# Substitutions in a minibinder against a Segetibacter sigma-70 factor

The target is the DNA-directed RNA polymerase sigma-70 factor from Segetibacter.

Target sequence: MTKDVGMSETLMIRNCISGDRKSQKLLYDKFSVKMRHACLRFTKNDVDLEDILQDSFARLFKNLHKYRGDGCFEGWVRRIFINISIEHVKRRKVYVVELDGLENLLVAKHFDVLETLYAKDLLKASYTISPGCRNVFNLYAVGGFTHQEIGEKLGITQSTSKSQYTRAKVKLRDIIQSR

Starting binder sequence: DDDDEEELEEELRKLIKKMRKIYERMKESAEDDDDEDDLKLLQEGMIISGFMMIFGGSDGFKKYKKKLAKNLKTEEGKEFLELMKEFAKVFEKQ

Here is the predicted structure of the unmutated complex.
Amino acid sequence: MTKDVGMSETLMIRNCISGDRKSQKLLYDKFSVKMRHACLRFTKNDVDLEDILQDSFARLFKNLHKYRGDGCFEGWVRRIFINISIEHVKRRKVYVVELDGLENLLVAKHFDVLETLYAKDLLKASYTISPGCRNVFNLYAVGGFTHQEIGEKLGITQSTSKSQYTRAKVKLRDIIQSR
Amino acid sequence: DDDDEEELEEELRKLIKKMRKIYERMKESAEDDDDEDDLKLLQEGMIISGFMMIFGGSDGFKKYKKKLAKNLKTEEGKEFLELMKEFAKVFEKQ
Repeated sequence: MTKDVGMSETLMIRNCISGDRKSQKLLYDKFSVKMRHACLRFTKNDVDLEDILQDSFARLFKNLHKYRGDGCFEGWVRRIFINISIEHVKRRKVYVVELDGLENLLVAKHFDVLETLYAKDLLKASYTISPGCRNVFNLYAVGGFTHQEIGEKLGITQSTSKSQYTRAKVKLRDIIQSR
Repeated sequence: DDDDEEELEEELRKLIKKMRKIYERMKESAEDDDDEDDLKLLQEGMIISGFMMIFGGSDGFKKYKKKLAKNLKTEEGKEFLELMKEFAKVFEKQ
């Protein structure tokens, strides 16, 4: 494999950061097939795969200015796509009471500022605990699932679900009270 | 003791499960702006109820219950509010 003729990788990156749509399309075209293949092991669902790819490209373009030029650019891109894929797999293991719109609830203009602030604080605190503990917390406290059901959904024991829930309680209590 | 706390949390969890079932039914059948408006309120209500079960702090819950009573538009929303009232009564038995 050789470098692309006509435009250096460095120049393509600079142009994408500056918003040049032709360069953004070239970057997209260069990586779309390669990154699709890299993400296939995380999902067999075409809709999920397209969501992962869309999120990953959005993250890529948003963070492109952070690439320092050290090492392999394709490797840096691949890391972004793999991390997003892992985030999507973890979300699929959470029973989703469809809480993905919590940020929309917090910014809704129809709610009292004080009550909105309480919901915002709770959401922010929940993202400061580990994904595993957060998943158990969401399923138990917000979804109303039993620890047995949570164990089945997440592939853990009922005992592990109880311990992760207790850990989440302690961490969230500390965060809420320290404010 | 620990057994009493688990029993209370289990009773409250069952009420949250009922709230979730209402939310899920309404989400599947949502057709208009009133349905969508209420769905947003119900989602927040489940979050606040879950946190009340774990941390207490009834003032925020009471204020949110009043907000729901003023703003809920659908029959499903009213059913959800009745569950939040029942939730509060169970919690106050302590």

All structures and binding effects described here are computed predictions, and none has been measured.

1. Binder Arg20, in helix 1, hydrogen-bonds to the backbone of target Gly143 and rests against Gly143 and Phe145. How does R20K compare with the starting design, the first incumbent? Prediction: It ranks far worse. No reliable binding arrangement emerges. Lysine keeps the positive charge, so arginine's reach or its flat, hydrogen-bonding guanidinium group probably matters here.

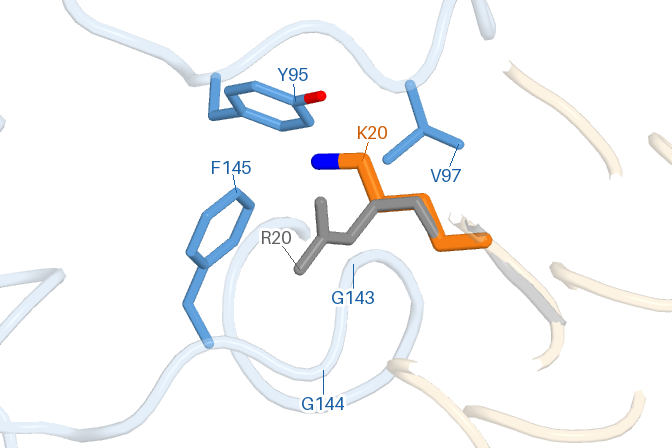
R20K near target Gly143, Gly144 and Phe145, with the old side chain gray, the new one orange and target residues blue. Only one of the repeated predictions is pictured each time, with dashes for its possible hydrogen bonds; the text follows the consensus of the predictions, so the two can differ.

2. What happens when R20L puts a hydrophobic side chain at the same position, beside target Gly143 and Phe145? Prediction: The design is expected to be a much weaker binder. Its placement is again uncertain. Leucine's side chain cannot donate a hydrogen bond, and nonpolar bulk apparently does not replace arginine.

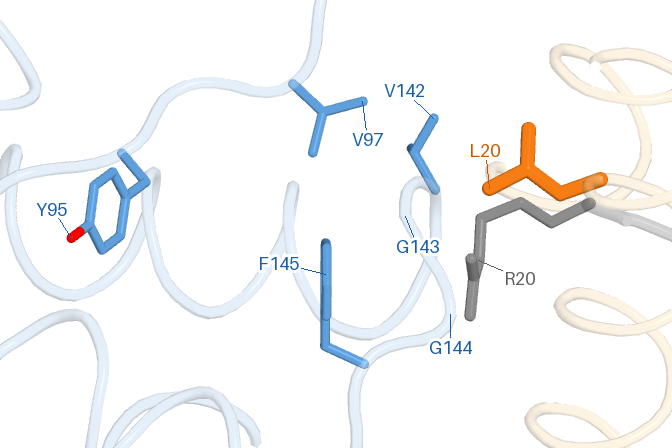
R20L beside target Val142, Gly143 and Phe145.

3. Binder Ile16 lies against target Ala141, Val142 and Gly144. Binder Leu41 has no lasting target contact, and Glu44 only grazes target Phe111, Glu115 and Thr116. What do I16F, L41I and E44L do together? Prediction: The predicted effect is strongly negative. The model finds no dependable complex. A rigid ring at position 16 might crowd the target, but no single substitution can be blamed.

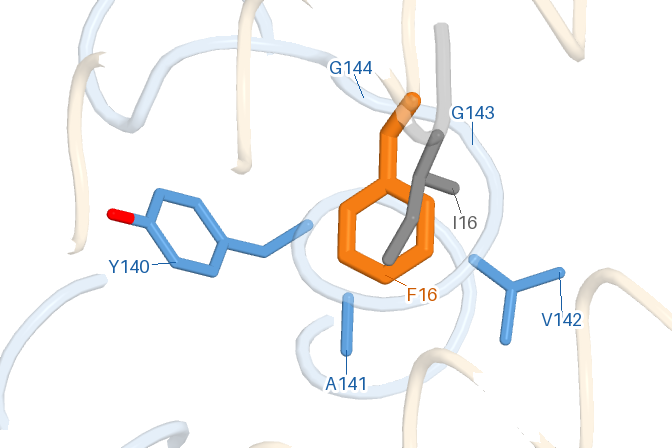
I16F with target residues Tyr140 through Gly144.

4. Binder Lys17, in helix 1, brushes target Gly143 and Gly144. How does K17P fare? Prediction: It ranks lower. The binder cannot be placed with confidence. Proline lacks the backbone hydrogen-bond donor a helix needs, so it probably distorts the stretch that presents binder Arg13, Ile16 and Arg20.

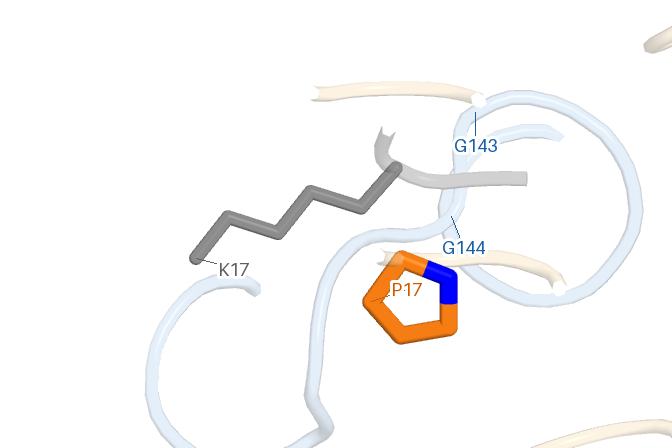
K17P next to target Gly143 and Gly144.

5. Binder Leu41, in helix 2, makes no consistent contact with the target. What is the effect of L41F? Prediction: The rank is about the same, and the incumbent stays. The ring finds no regular partner either, which may explain the tolerance. Elsewhere, binder Glu9 gains packing against target Tyr165, and binder Lys17 against target Gly144, without evident benefit.

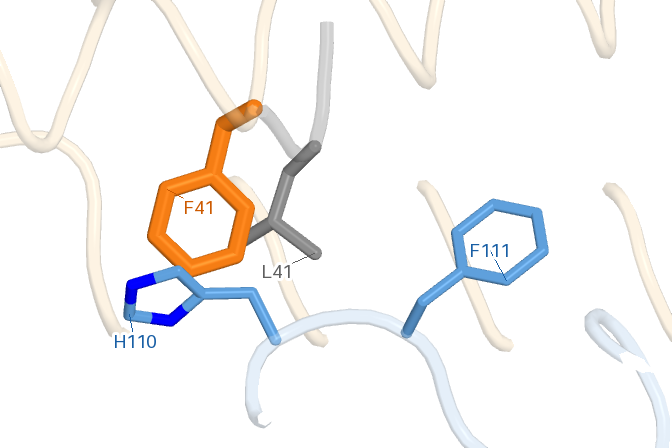
L41F with target His110 and Phe111.

6. Binder Phe51, in helix 2, sits against the hydrophobic target residues Leu122 and Phe137. Where does F51P rank? Prediction: Far lower than the incumbent. No convincing bound structure results. Proline both removes the ring and is likely to disturb the helix, and this design cannot separate those costs.

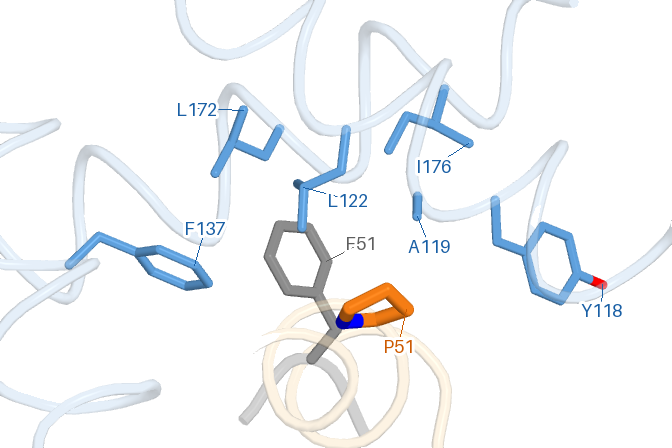
F51P among target Leu122, Phe137, Leu172 and Ile176.

7. Binder Met46, in helix 2, has only glancing contact with target Ala141 and Val142. What follows from shortening it with M46A? Prediction: A weaker binder is expected. Its position on the target is unresolved. Such light contacts do not explain the loss, though methionine may fill space that supports neighboring interface residues.

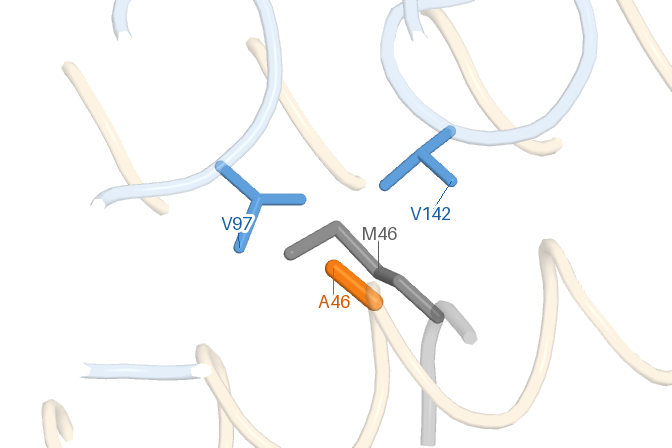
M46A near target Val97 and Val142.

8. Binder Gly50, in helix 2, just reaches target Ala141. What does adding a side chain through G50M do? Prediction: The design ranks much worse. No trustworthy docking is found. Glycine probably lets the helix approach the target closely, leaving too little room for methionine.

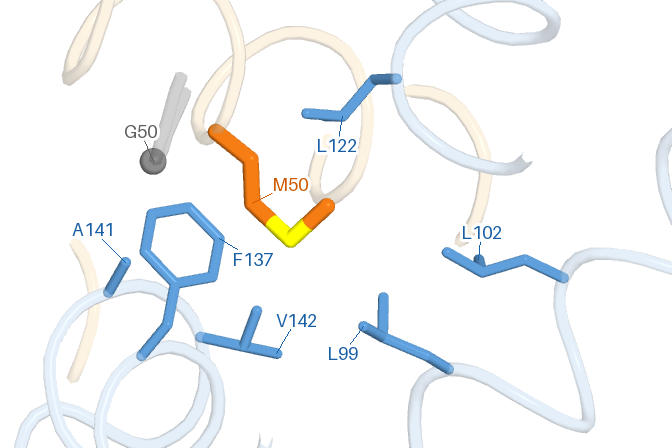
G50M with target Leu102, Phe137, Ala141 and Val142.

9. Binder Phe55, in helix 2, leans on target Leu172, Arg173 and Ile176. How does F55D, which trades the ring for a small acidic group, compare? Prediction: It ranks better and becomes the incumbent. Asp55 only skims target Tyr118, Ile176 and Gln177, but the binder shifts. Its Glu44 now meets target Leu114 and hydrogen-bonds to the backbone of Glu115, while its Ile48 meets target Ala119. The gain plausibly comes from this reseating of helix 2 more than from aspartate's own contacts.

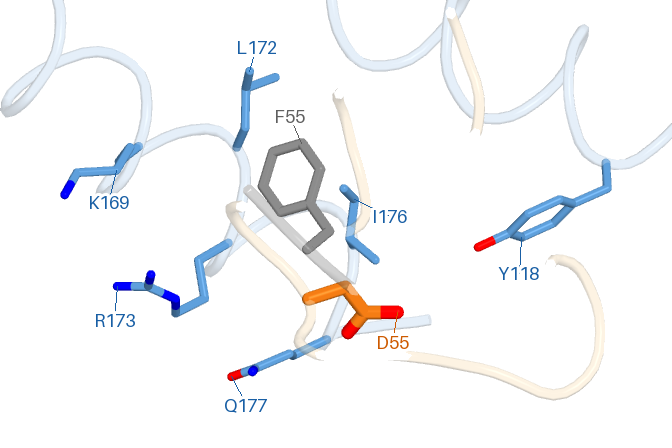
F55D with target Tyr118, Leu172, Arg173, Ile176 and Gln177.

10. In the new incumbent, binder Phe51 touches target Leu122, Phe137, Leu172 and Ile176. What is the effect of F51L? Prediction: The predicted effect is negative. Leucine keeps only Leu122 and Phe137, and the binder moves. Its Glu5 gains a salt bridge to target Arg173 and its Ile47 reaches target Leu102, but its Glu6 loses a salt bridge to target Lys162 and its Glu44 loses the bond to target Glu115. The smaller side chain probably underfills the hydrophobic site.

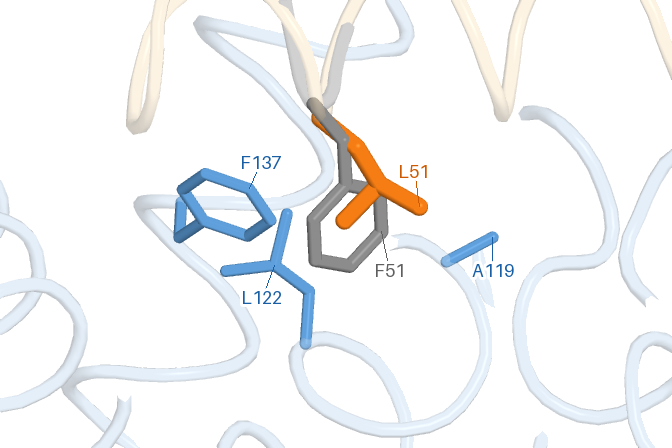
F51L beside target Ala119, Leu122 and Phe137.

11. Binder Ile16 now rests on target Val142, Gly143 and Gly144, where a helix gives way to a loop. How does I16M fare? Prediction: It is expected to be a stronger binder, and I16M joins F55D in the incumbent. Met16 lies against Val142 alone, so added contacts do not explain the gain. An unbranched, flexible side chain may fit more easily, and methionine generally suits a helix better than isoleucine.

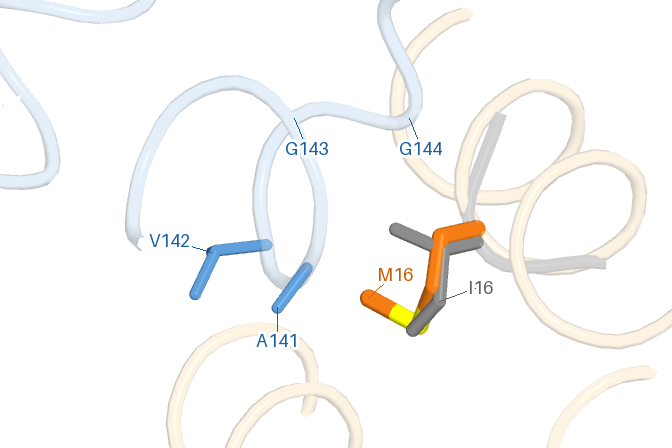
I16M near target Val142, Gly143 and Gly144.

12. Binder Leu12 (helix 1) and Phe91 (helix 4) have no persistent target contacts, while Ile54 (helix 2) nestles among target Phe137, Lys169, Leu172 and Arg173. What do L12F, I54V and F91L do together? Prediction: The design ranks higher, and all three are carried forward. Val54 keeps the same partners, and positions 12 and 91 stay out of the interface. Binder Phe51 gains target Ser126 and Val142, and binder Glu5 forms a salt bridge with target Lys169, although binder Met53 leaves target Tyr140 and Ala141. Internal repacking may improve the fit, but the credit belongs to the group.

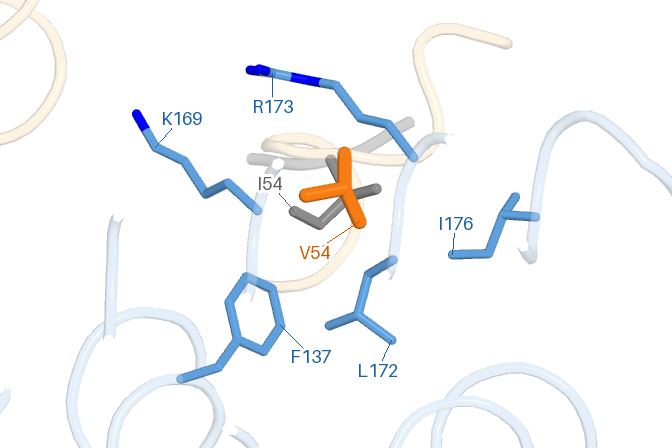
I54V among target Phe137, Lys169, Leu172 and Arg173.

13. Binder Lys17 grazes target Gly143 and Gly144, binder Phe51 contacts target Leu122, Ser126, Phe137 and Val142, and binder Met52, in helix 2, rests on target Tyr118. How does the combination of K17R, F51L and M52A rank? Prediction: Worse than the incumbent. Arg17 hydrogen-bonds to the backbone of target Gly144 and forms a salt bridge with Glu149. However, Leu51 loses target Ser126 and Val142, Ala52 loses target Tyr118, and binder Glu44 parts from target Thr116. The losses seem to outweigh the gains, though this design alone cannot identify the cause.

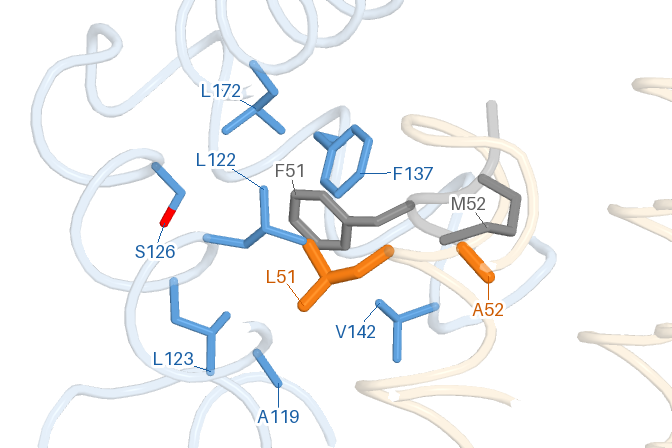
F51L and M52A with target Leu122, Ser126, Phe137 and Val142.

14. What does F51L do by itself, replacing the ring that touches target Leu122, Ser126, Phe137 and Val142? Prediction: It ranks lower. Leucine again reaches only Leu122 and Phe137, the binder shifts, and its Glu44 loses hydrogen bonds to target Glu115 and Thr116. This substitution could account for the result of design 13, and it suggests that the ring helps hold helix 2 in position.

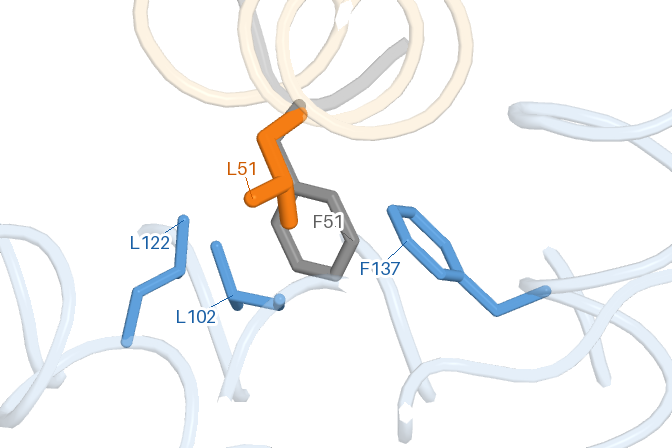
F51L with target Leu102, Leu122 and Phe137.

15. What about K17R alone, where the binder's lysine makes only light contact with target Gly143 and Gly144? Prediction: The predicted effect is neutral, and the substitution is not kept. Arg17 lies against target Gly144, bonds to its backbone and pairs with target Glu149. These polar contacts may only just repay the cost of shedding water and immobilizing a long side chain.

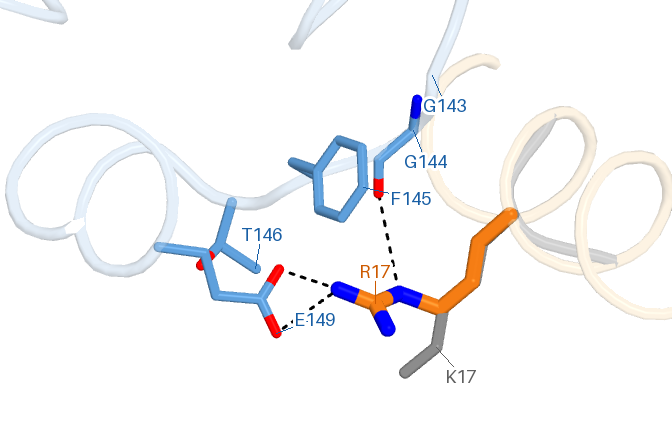
K17R near target Gly143, Gly144 and Glu149.

16. Binder Met52 lies against target Tyr118. How does M52A fare on its own? Prediction: It ranks about level with the incumbent, which is retained. Alanine gives up the tyrosine contact, while binder Phe51 gains target Leu172 and binder Met53 gains target Ala141. The methionine contact appears to be either minor or readily offset by nearby adjustments.

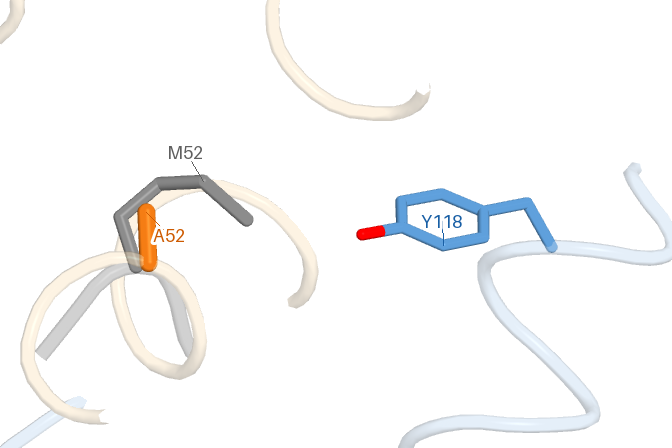
M52A beside target Tyr118.

17. F51Y adds a hydroxyl to the binder ring that sits among target Leu122, Ser126, Phe137 and Val142. What is the result? Prediction: The rank is essentially unchanged, so Phe51 stays. Tyrosine keeps those partners, reaches target Ile176 and hydrogen-bonds to target Asn138. Taken with the leucine and proline results, this suggests that a large aromatic side chain is what matters, with little net gain from the hydroxyl.

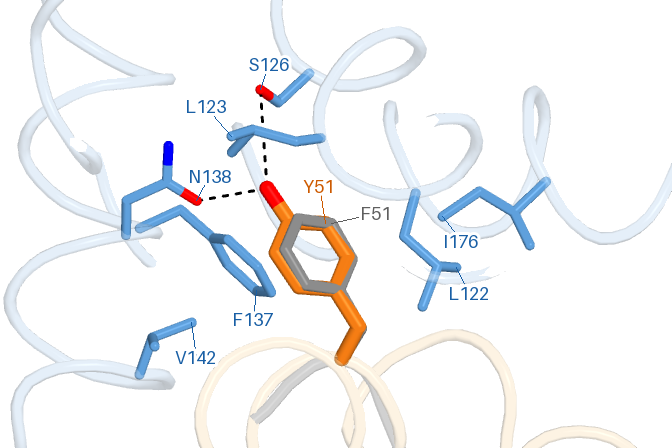
F51Y among target Leu122, Ser126, Phe137, Asn138, Val142 and Ile176.

The best design overall is design 12, which carries L12F, I16M, I54V, F55D and F91L. It ranks far better than the starting design, and its interface is predicted with confidence.

Final binder sequence: DDDDEEELEEEFRKLMKKMRKIYERMKESAEDDDDEDDLKLLQEGMIISGFMMVDGGSDGFKKYKKKLAKNLKTEEGKEFLELMKEFAKVLEKQ

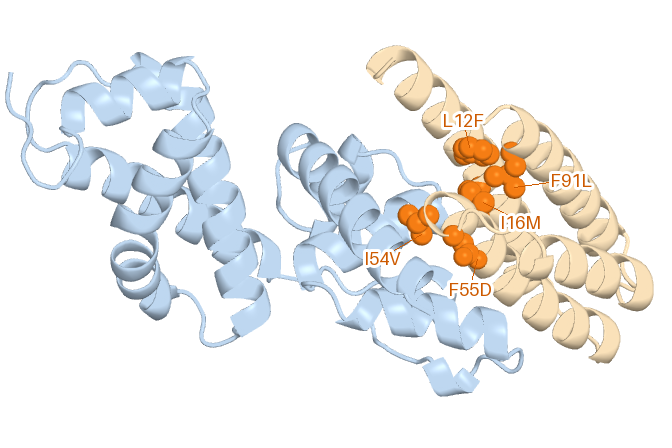
The whole final complex, with the target pale blue, the binder pale orange and the side chains that differ from the start as orange spheres.

The predictions favor an interface carried by binder helices 1 and 2. On helix 1, they favor arginine at position 20 and methionine at 16, facing target Gly143 and Val142 respectively. Binder Arg13 bonds to the backbone of target Gly144, and binder Glu5 and Glu9 pair with target Lys169, although no design varies those positions.

On helix 2, they favor an aromatic ring at 51 against target Leu122 and Phe137, glycine over methionine at 50, methionine over alanine at 46, and aspartate over phenylalanine at 55. A branched hydrophobic residue fits at 54, and binder Glu44 bonds to the target loop at Glu115 and Thr116 in the best design. Arginine at 17, phenylalanine at 41 and alanine at 52 are tolerated without predicted gain. The predictions argue against proline within either helix, lysine or leucine at 20, added bulk at 50 and loss of the ring at 51.